# Tuning an antibody Fv against a DUF721 domain-containing protein

The target, a DUF721 domain-containing protein: MPFEKLDNLMSGSLQRAGAAGKVRAAIVANTTLLVIKERFGSKTDQLIVRRFKDGKVTLVCGTSVLAEDIRLVANELIEEINHHLESDVVKQLVAVT

The starting Fv: VH: QVQLVQSGAEVKKPGSSVKVSCKSSGGKTIISAVSWVRQAPGQGLDWMGGIYTVYGGTAYAQKFQGRVTISADIFSNTAYMELNSLTSEDTAVYFCARSPLRKDPAQLDVWGQGTTVTVSS VL: QSALTQPPAVSGTPGQRVTISCSGSDSNIGRYDVNWYQQFPGTAPKLLIYSNNKRPSVVPDRFSGSKSGTSASLAISGLQSEDEAEYYCAALDSSSGTVVFGGGTQLTVL

This is the structural model for those sequences.
Amino acid sequence: MPFEKLDNLMSGSLQRAGAAGKVRAAIVANTTLLVIKERFGSKTDQLIVRRFKDGKVTLVCGTSVLAEDIRLVANELIEEINHHLESDVVKQLVAVT
Amino acid sequence: QVQLVQSGAEVKKPGSSVKVSCKSSGGKTIISAVSWVRQAPGQGLDWMGGIYTVYGGTAYAQKFQGRVTISADIFSNTAYMELNSLTSEDTAVYFCARSPLRKDPAQLDVWGQGTTVTVSS
Amino acid sequence: QSALTQPPAVSGTPGQRVTISCSGSDSNIGRYDVNWYQQFPGTAPKLLIYSNNKRPSVVPDRFSGSKSGTSASLAISGLQSEDEAEYYCAALDSSSGTVVFGGGTQLTVL
Repeated sequence: MPFEKLDNLMSGSLQRAGAAGKVRAAIVANTTLLVIKERFGSKTDQLIVRRFKDGKVTLVCGTSVLAEDIRLVANELIEEINHHLESDVVKQLVAVT
Repeated sequence: QVQLVQSGAEVKKPGSSVKVSCKSSGGKTIISAVSWVRQAPGQGLDWMGGIYTVYGGTAYAQKFQGRVTISADIFSNTAYMELNSLTSEDTAVYFCARSPLRKDPAQLDVWGQGTTVTVSS
Repeated sequence: QSALTQPPAVSGTPGQRVTISCSGSDSNIGRYDVNWYQQFPGTAPKLLIYSNNKRPSVVPDRFSGSKSGTSASLAISGLQSEDEAEYYCAALDSSSGTVVFGGGTQLTVL
């Protein structure tokens, strides 16, 4: 994979089929996990990102307590995630058990 | 204010390996493109390779391909460079440097202090 | 051999304007922005110019950059003794898929 501007890697301007979508999903998932783990610590041991599509991140939280905590501060989390991404990529967090 | 703090100087024997760490402080994460650049005594800057830390994509200069491994752990805010099969020609100062995630990865706006690696028998 | 060619040395006197050239190819400077770095002895490089001609806020406006075709130039007006340093250009290179640096230019202030 060439070292290239990230926007070119994510836009599919490279010849790899589907690679741009996988790069974008990995970036969003890992940034989301980082932000939430920093805020909630060990409560997030079972947290996973199930999916990112159309600006929506679906989170499997492991407990209803964590899911509700995420819902209460979702807008703050979205702002912090997008700040790290330097783009308004995430529009919604959906927390499920 | 973002700083990059590198691990300390190393003295190595030929044939061994070195792993240099580069930790981001002053920000919450090392979500960026990170480059490793070395400088032998009296010589210019020599780009070794780089990584997009958040997804792990790497590229290496051909001169180092097969001997260098660049990695990152975004949860510890640390990037690493490991160089194997050292010779005296690998004696240099090794820098990490970062570019903002969405900018030109050759726009290295923050640099580590450098790590001196000396390879001698 | 560096993919980007710089003169190994330039000199000037205080108050003068000096330029440092950086010559590349269609795969690097012809395609990508040029960045410039300043390095004092025993220290890490620091970003001096980015995006061909933009300065970080801490860099005085007497430093300027330009690009034409496959060549770039760093200009330093009102030369001062503290400008004595090594200067490097850098850009992405599509033929190798890497970042490439020029060989560096030692500026001496006489």

The site combined the target's N-terminal segment with a neighbouring helical face. Target F3 lay against heavy-chain W47, Y52, A59 and P105 and light-chain V99. On the helices, heavy-chain V54 and Y55 met target I27, while heavy-chain framework residues I74 and F75 covered target N30, L33, L34 and K37.

Numbering is sequential along each chain and follows no antibody scheme. All structures and binding outcomes here were computed, and none was measured. Each variant was compared with the reference, meaning the best design so far, initially the starting Fv.

## CDR-L3 and CDR-H3 at the N-terminal segment

Heavy-chain I51→M / light-chain G97→K appeared to impair predicted binding severely. I51 had only grazed target F3, whereas G97 had formed a backbone-to-backbone hydrogen bond with it. Glycine permits conformations that lysine resists, so that bond may have suffered. The variant could not be placed reliably on the target, leaving its new contacts unknown.

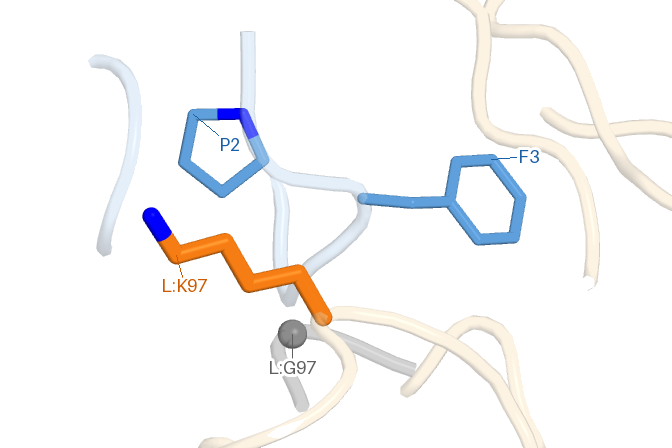
Light-chain G97→K beside target P2 and F3, with the old side chain gray, the new one orange and target residues blue. Throughout, dashed lines are the polar contacts of just the one model drawn; some don't hold up in repeat predictions, and the text doesn't count them.

The heavy-chain D104→S / P105→G replacements sharply reduced predicted affinity. P105 had rested against target F3, E4 and K5, while D104 only brushed K5. No dependable complex emerged, perhaps because glycine removed both the ring's packing surface and its restraint on the loop.

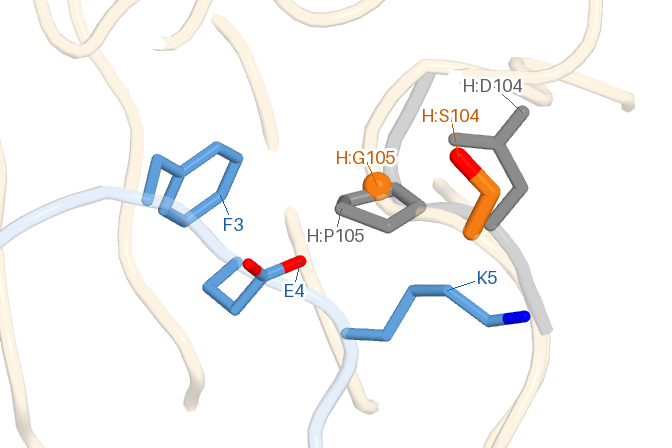
Heavy-chain D104→S / P105→G, overlaid on the reference pose near target F3, E4 and K5.

## CDR-H2 and the surrounding loops

Had the binder taken on heavy-chain V54→E / light-chain Y32→E, the expected result would have been a large loss of binding. V54 had packed against target I27, and Y32 had hydrogen-bonded to target E4. The new arrangement was uncertain, but either carboxylate could have been unwelcome, one beside a hydrocarbon and the other beside a like charge.

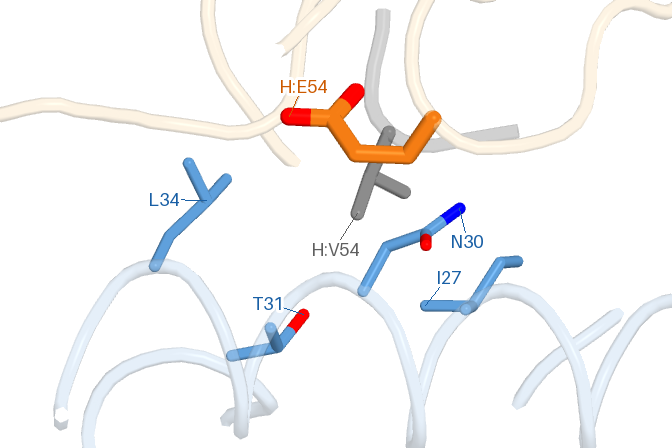
Heavy-chain V54→E with target I27, N30, T31 and L34.

Heavy-chain T29→L / A59→L seemed to weaken modelled binding greatly. T29 had contacted target L34, and A59 had sat against target F3. Both partners were hydrophobic, yet the leucines gave no trustworthy pose. Possibly the space beside F3 was too tight for leucine.

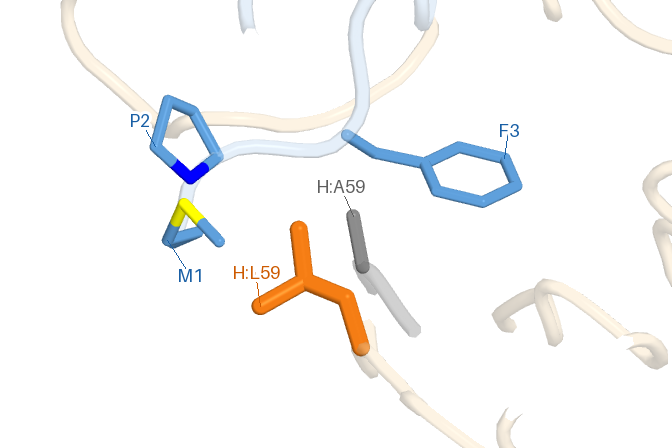
Heavy-chain A59→L next to target M1, P2 and F3.

The heavy-chain G50→L / Y55→H replacements lowered computed affinity substantially, leaving the geometry unresolved. G50 had lain just within reach of target F3, and Y55 had covered target V23 and I27. Leucine may have crowded F3, or the smaller, more polar histidine may have matched the aliphatic patch poorly.

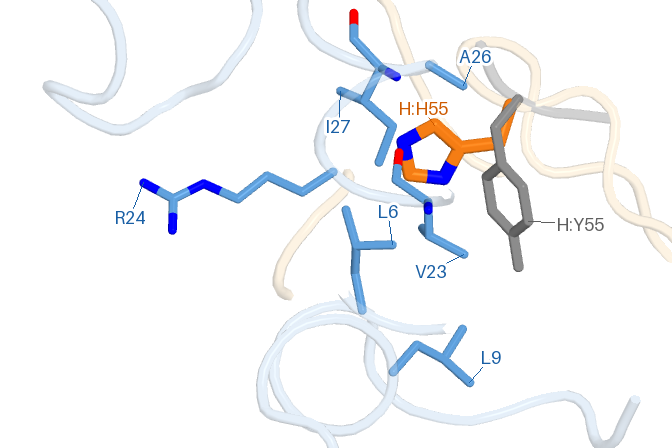
Heavy-chain Y55→H, superimposed on the reference pose near target L6, L9, V23 and I27.

With heavy-chain T58→S / light-chain L92→K, the predicted result was a major loss of binding. T58 had made only marginal contact with target M1, as had L92 with target F3, E4 and K5. Such light contacts did not explain the drop, although repulsion between the new lysine and target K5 was conceivable.

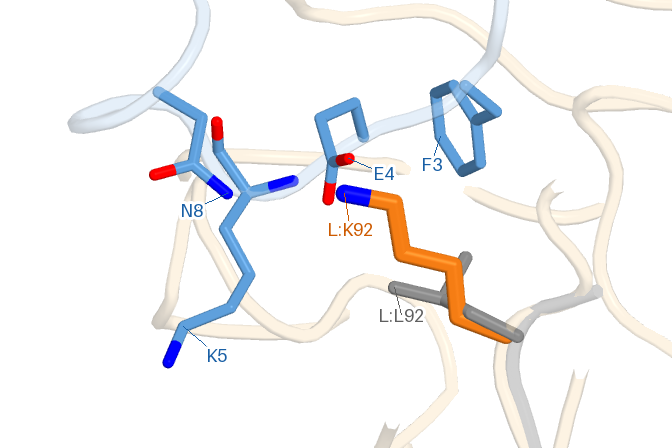
Light-chain L92→K, laid onto the reference pose by target F3, E4, K5 and N8.

Heavy-chain G50→N / T58→K appeared to damage predicted binding badly. The original residues had skimmed target F3 and M1, respectively, and the variant had no credible placement. As with leucine earlier, a side chain at position 50 may have taken space that F3 needed.

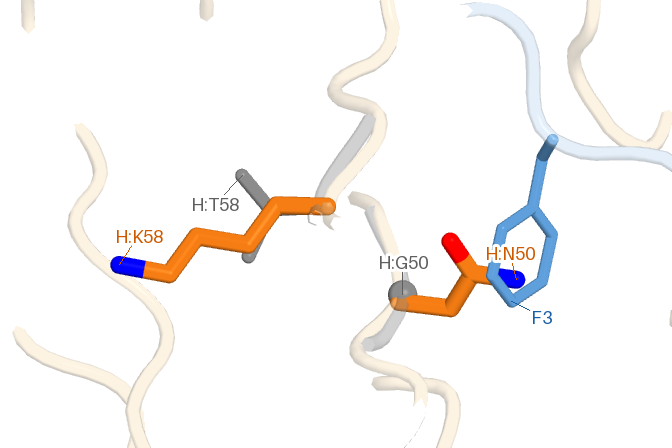
Heavy-chain G50→N / T58→K, overlaid on the reference pose beside target F3.

The heavy-chain Y52→S / V54→N replacements cut modelled affinity steeply. Y52 had packed against target F3, L6 and L9 and hydrogen-bonded to the backbone of E4 and L6. New contacts could not be assigned, but serine was probably too short for either job, and asparagine would have offered target I27 a polar neighbour.

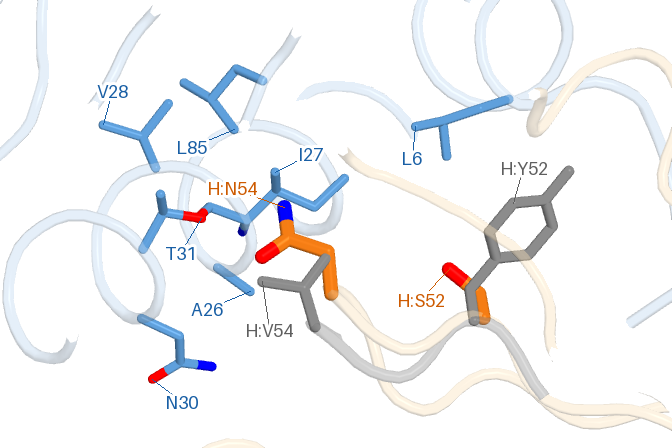
Heavy-chain Y52→S / V54→N on the reference pose, with target L6, I27 and N30.

## CDR-H3 along target F3 to D7

Had the binder adopted heavy-chain L101→M / P105→F, much weaker binding would have been expected. L101 had leaned on target L6, and P105 on target F3 through K5. Staying hydrophobic was not enough to preserve a convincing complex. Together with the earlier glycine variant, this suggested that proline's shape mattered, though neither tested it alone.

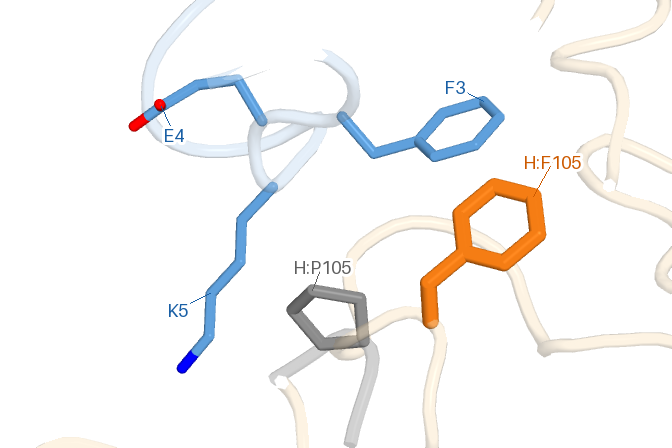
Heavy-chain P105→F with target F3, E4 and K5.

Heavy-chain G50→M / R102→H seemed to impair computed binding heavily. R102 had formed a salt bridge with target D7, hydrogen-bonded to the L85 backbone and lain against E86. Histidine, shorter and mostly uncharged, probably could not serve this acidic edge, while methionine again added bulk near target F3. No reliable pose emerged, and the starting Fv remained the reference.

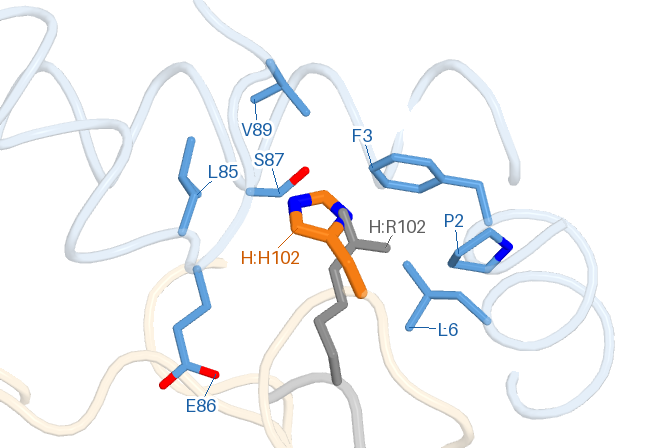
Heavy-chain R102→H with target L6, L85 and E86 among the residues shown.

## CDR-H2 between the helical face and F3

The heavy-chain V54→L / Y55→F replacements enhanced predicted affinity. L54 kept the contact with target I27 and its own backbone hydrogen bond to target N30, and now also packed against N30. F55 still covered target V23 and I27 and additionally reached M1. A longer aliphatic side chain and a ring without a hydroxyl plausibly suited this largely nonpolar surface, though their contributions were not separated. Both were carried forward in the new reference.

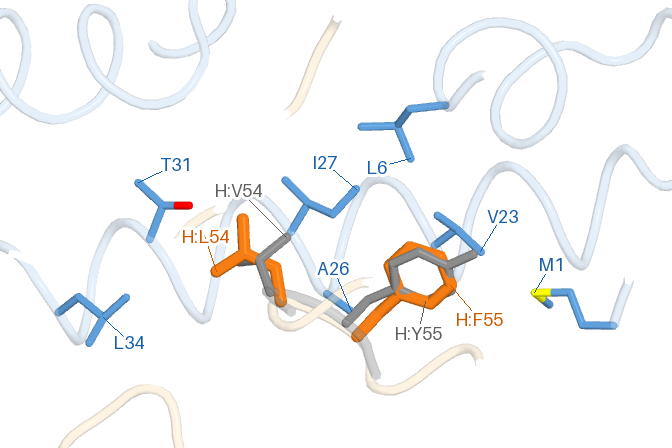
Heavy-chain V54→L / Y55→F with target M1, V23, A26 and I27.

With heavy-chain T29→N / Y52→N, the modelled result was a large loss of binding and an undefined interface. T29 had no persistent target contact in this reference, while Y52 retained its packing and hydrogen bonds. Losing the tyrosine therefore seemed the likelier cause.

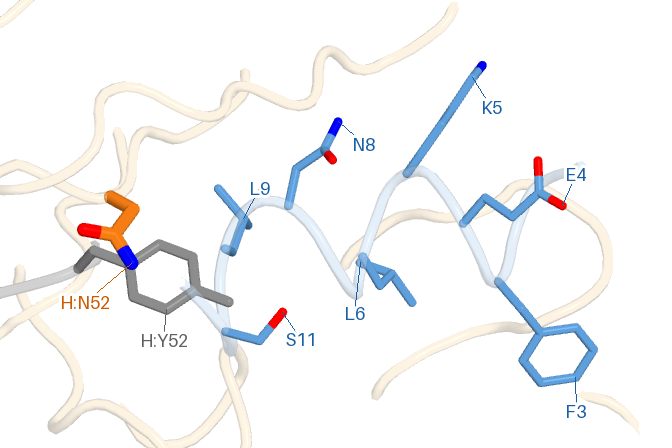
Heavy-chain Y52→N near target F3, E4, L6 and L9.

Heavy-chain Y52→N / F55→Y appeared to reduce predicted binding drastically. Restoring Y55 may have cost the contact with target M1, although the pose was too uncertain to tell. Since the starting interface had accommodated Y55, suspicion fell mainly on position 52.

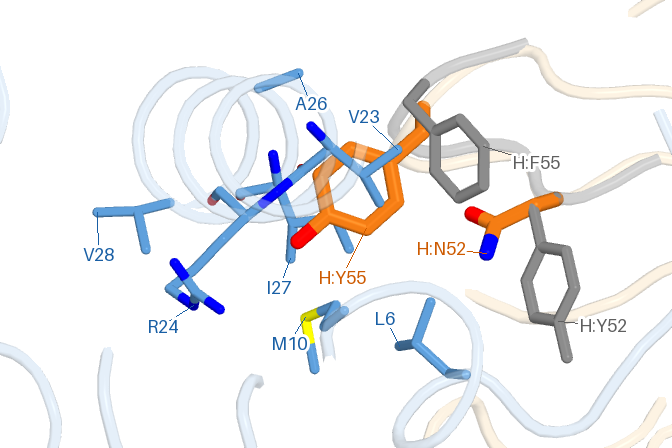
Heavy-chain Y52→N / F55→Y, superimposed on the reference pose near target L6, V23 and I27.

The heavy-chain Y52→N / A59→R replacements greatly diminished computed affinity and gave no dependable structure. Both original residues had packed against target F3, which presumably lost an aromatic partner and faced a bulky charge. Every variant lacking Y52 had fared poorly, though always alongside a second replacement.

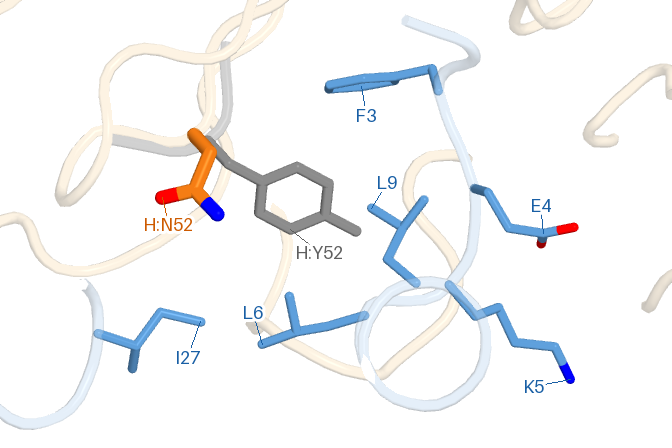
Heavy-chain Y52→N, laid onto the reference pose with target F3, E4, L6 and L9.

## The margins of the site and CDR-H1

Had the binder acquired heavy-chain G50→L / D104→E, a steep fall in binding would have been expected. G50 and D104 had made only glancing contact with target F3 and K5, respectively, and the new contacts were unresolved. Because glutamate preserved the charge, crowding at position 50 was the simpler inference, consistent with the other variants there.

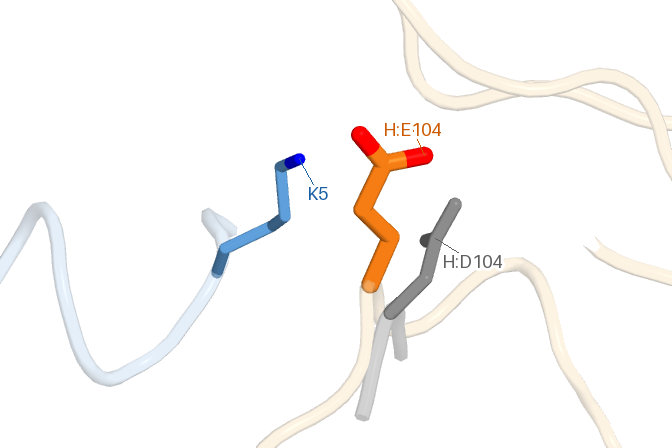
Heavy-chain D104→E, overlaid on the reference pose beside target K5.

Heavy-chain T29→S / A33→M appeared to improve predicted binding greatly. S29 lightly touched target H84, where T29 had lacked a stable partner. A33 had grazed target F3, but M33 held no consistent target contact. Elsewhere, heavy-chain Y52 gained packing against target M1 and lost it against L6, and heavy-chain K28 lost a salt bridge with target E38.

These contacts did not account for so large a gain. The replacements may have reshaped or supported CDR-H1, but neither could be credited alone. Both were kept.

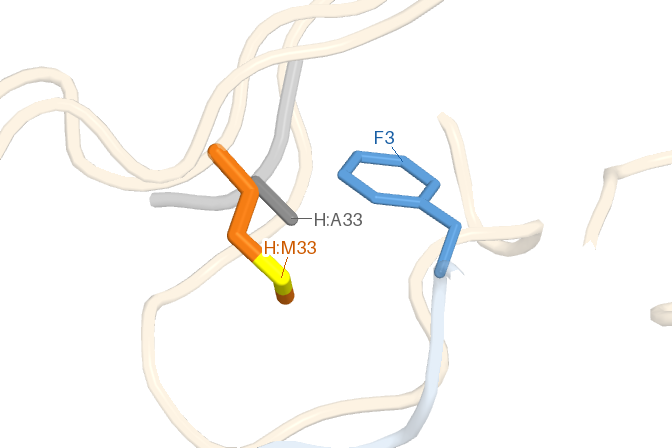
Heavy-chain A33→M with target F3.

## The whole interface

The best design carried heavy-chain T29→S / A33→M / V54→L / Y55→F with an unchanged light chain, and was predicted to bind far better than the starting Fv.

Its sequence: VH: QVQLVQSGAEVKKPGSSVKVSCKSSGGKSIISMVSWVRQAPGQGLDWMGGIYTLFGGTAYAQKFQGRVTISADIFSNTAYMELNSLTSEDTAVYFCARSPLRKDPAQLDVWGQGTTVTVSS VL: QSALTQPPAVSGTPGQRVTISCSGSDSNIGRYDVNWYQQFPGTAPKLLIYSNNKRPSVVPDRFSGSKSGTSASLAISGLQSEDEAEYYCAALDSSSGTVVFGGGTQLTVL

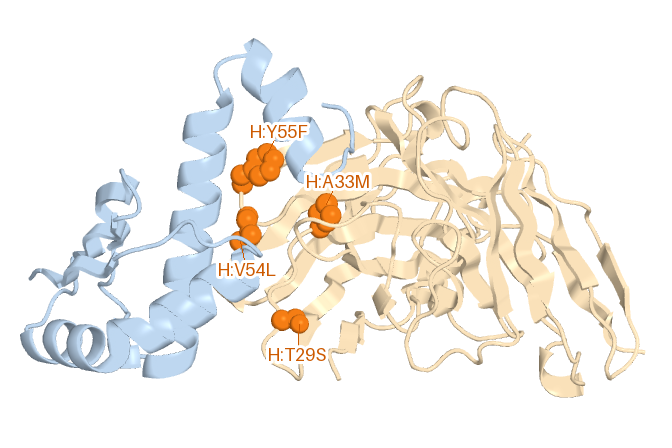
The final complex, with the target pale blue, the binder pale orange and side chains that differ from the start as orange spheres.

The predictions favored a close-fitting enclosure for target F3, built from aromatic heavy-chain W47 and Y52, small A59 and rigid P105, with light-chain G97 supplying a backbone hydrogen bond. On the helical face they favored nonpolar side chains, particularly leucine and phenylalanine together at heavy-chain 54 and 55. Heavy-chain I30, I74 and F75 covered the area around target L34 in the final model. At the other edge, heavy-chain L101 met target L6 and L85, the long, positive heavy-chain R102 paired with target D7, and light-chain Y32 lay against target E4. Heavy-chain S29 and M33 were favored as a pair despite making little direct contact.

The predictions disfavored variants that added bulk at heavy-chain 50 or 59, put polar residues at 54 or histidine at 55, or gave up Y52, R102 or P105. The same held for new charges at light-chain 32, 92 or 97. Because every replacement came paired with another, each of these position-specific preferences remained an inference.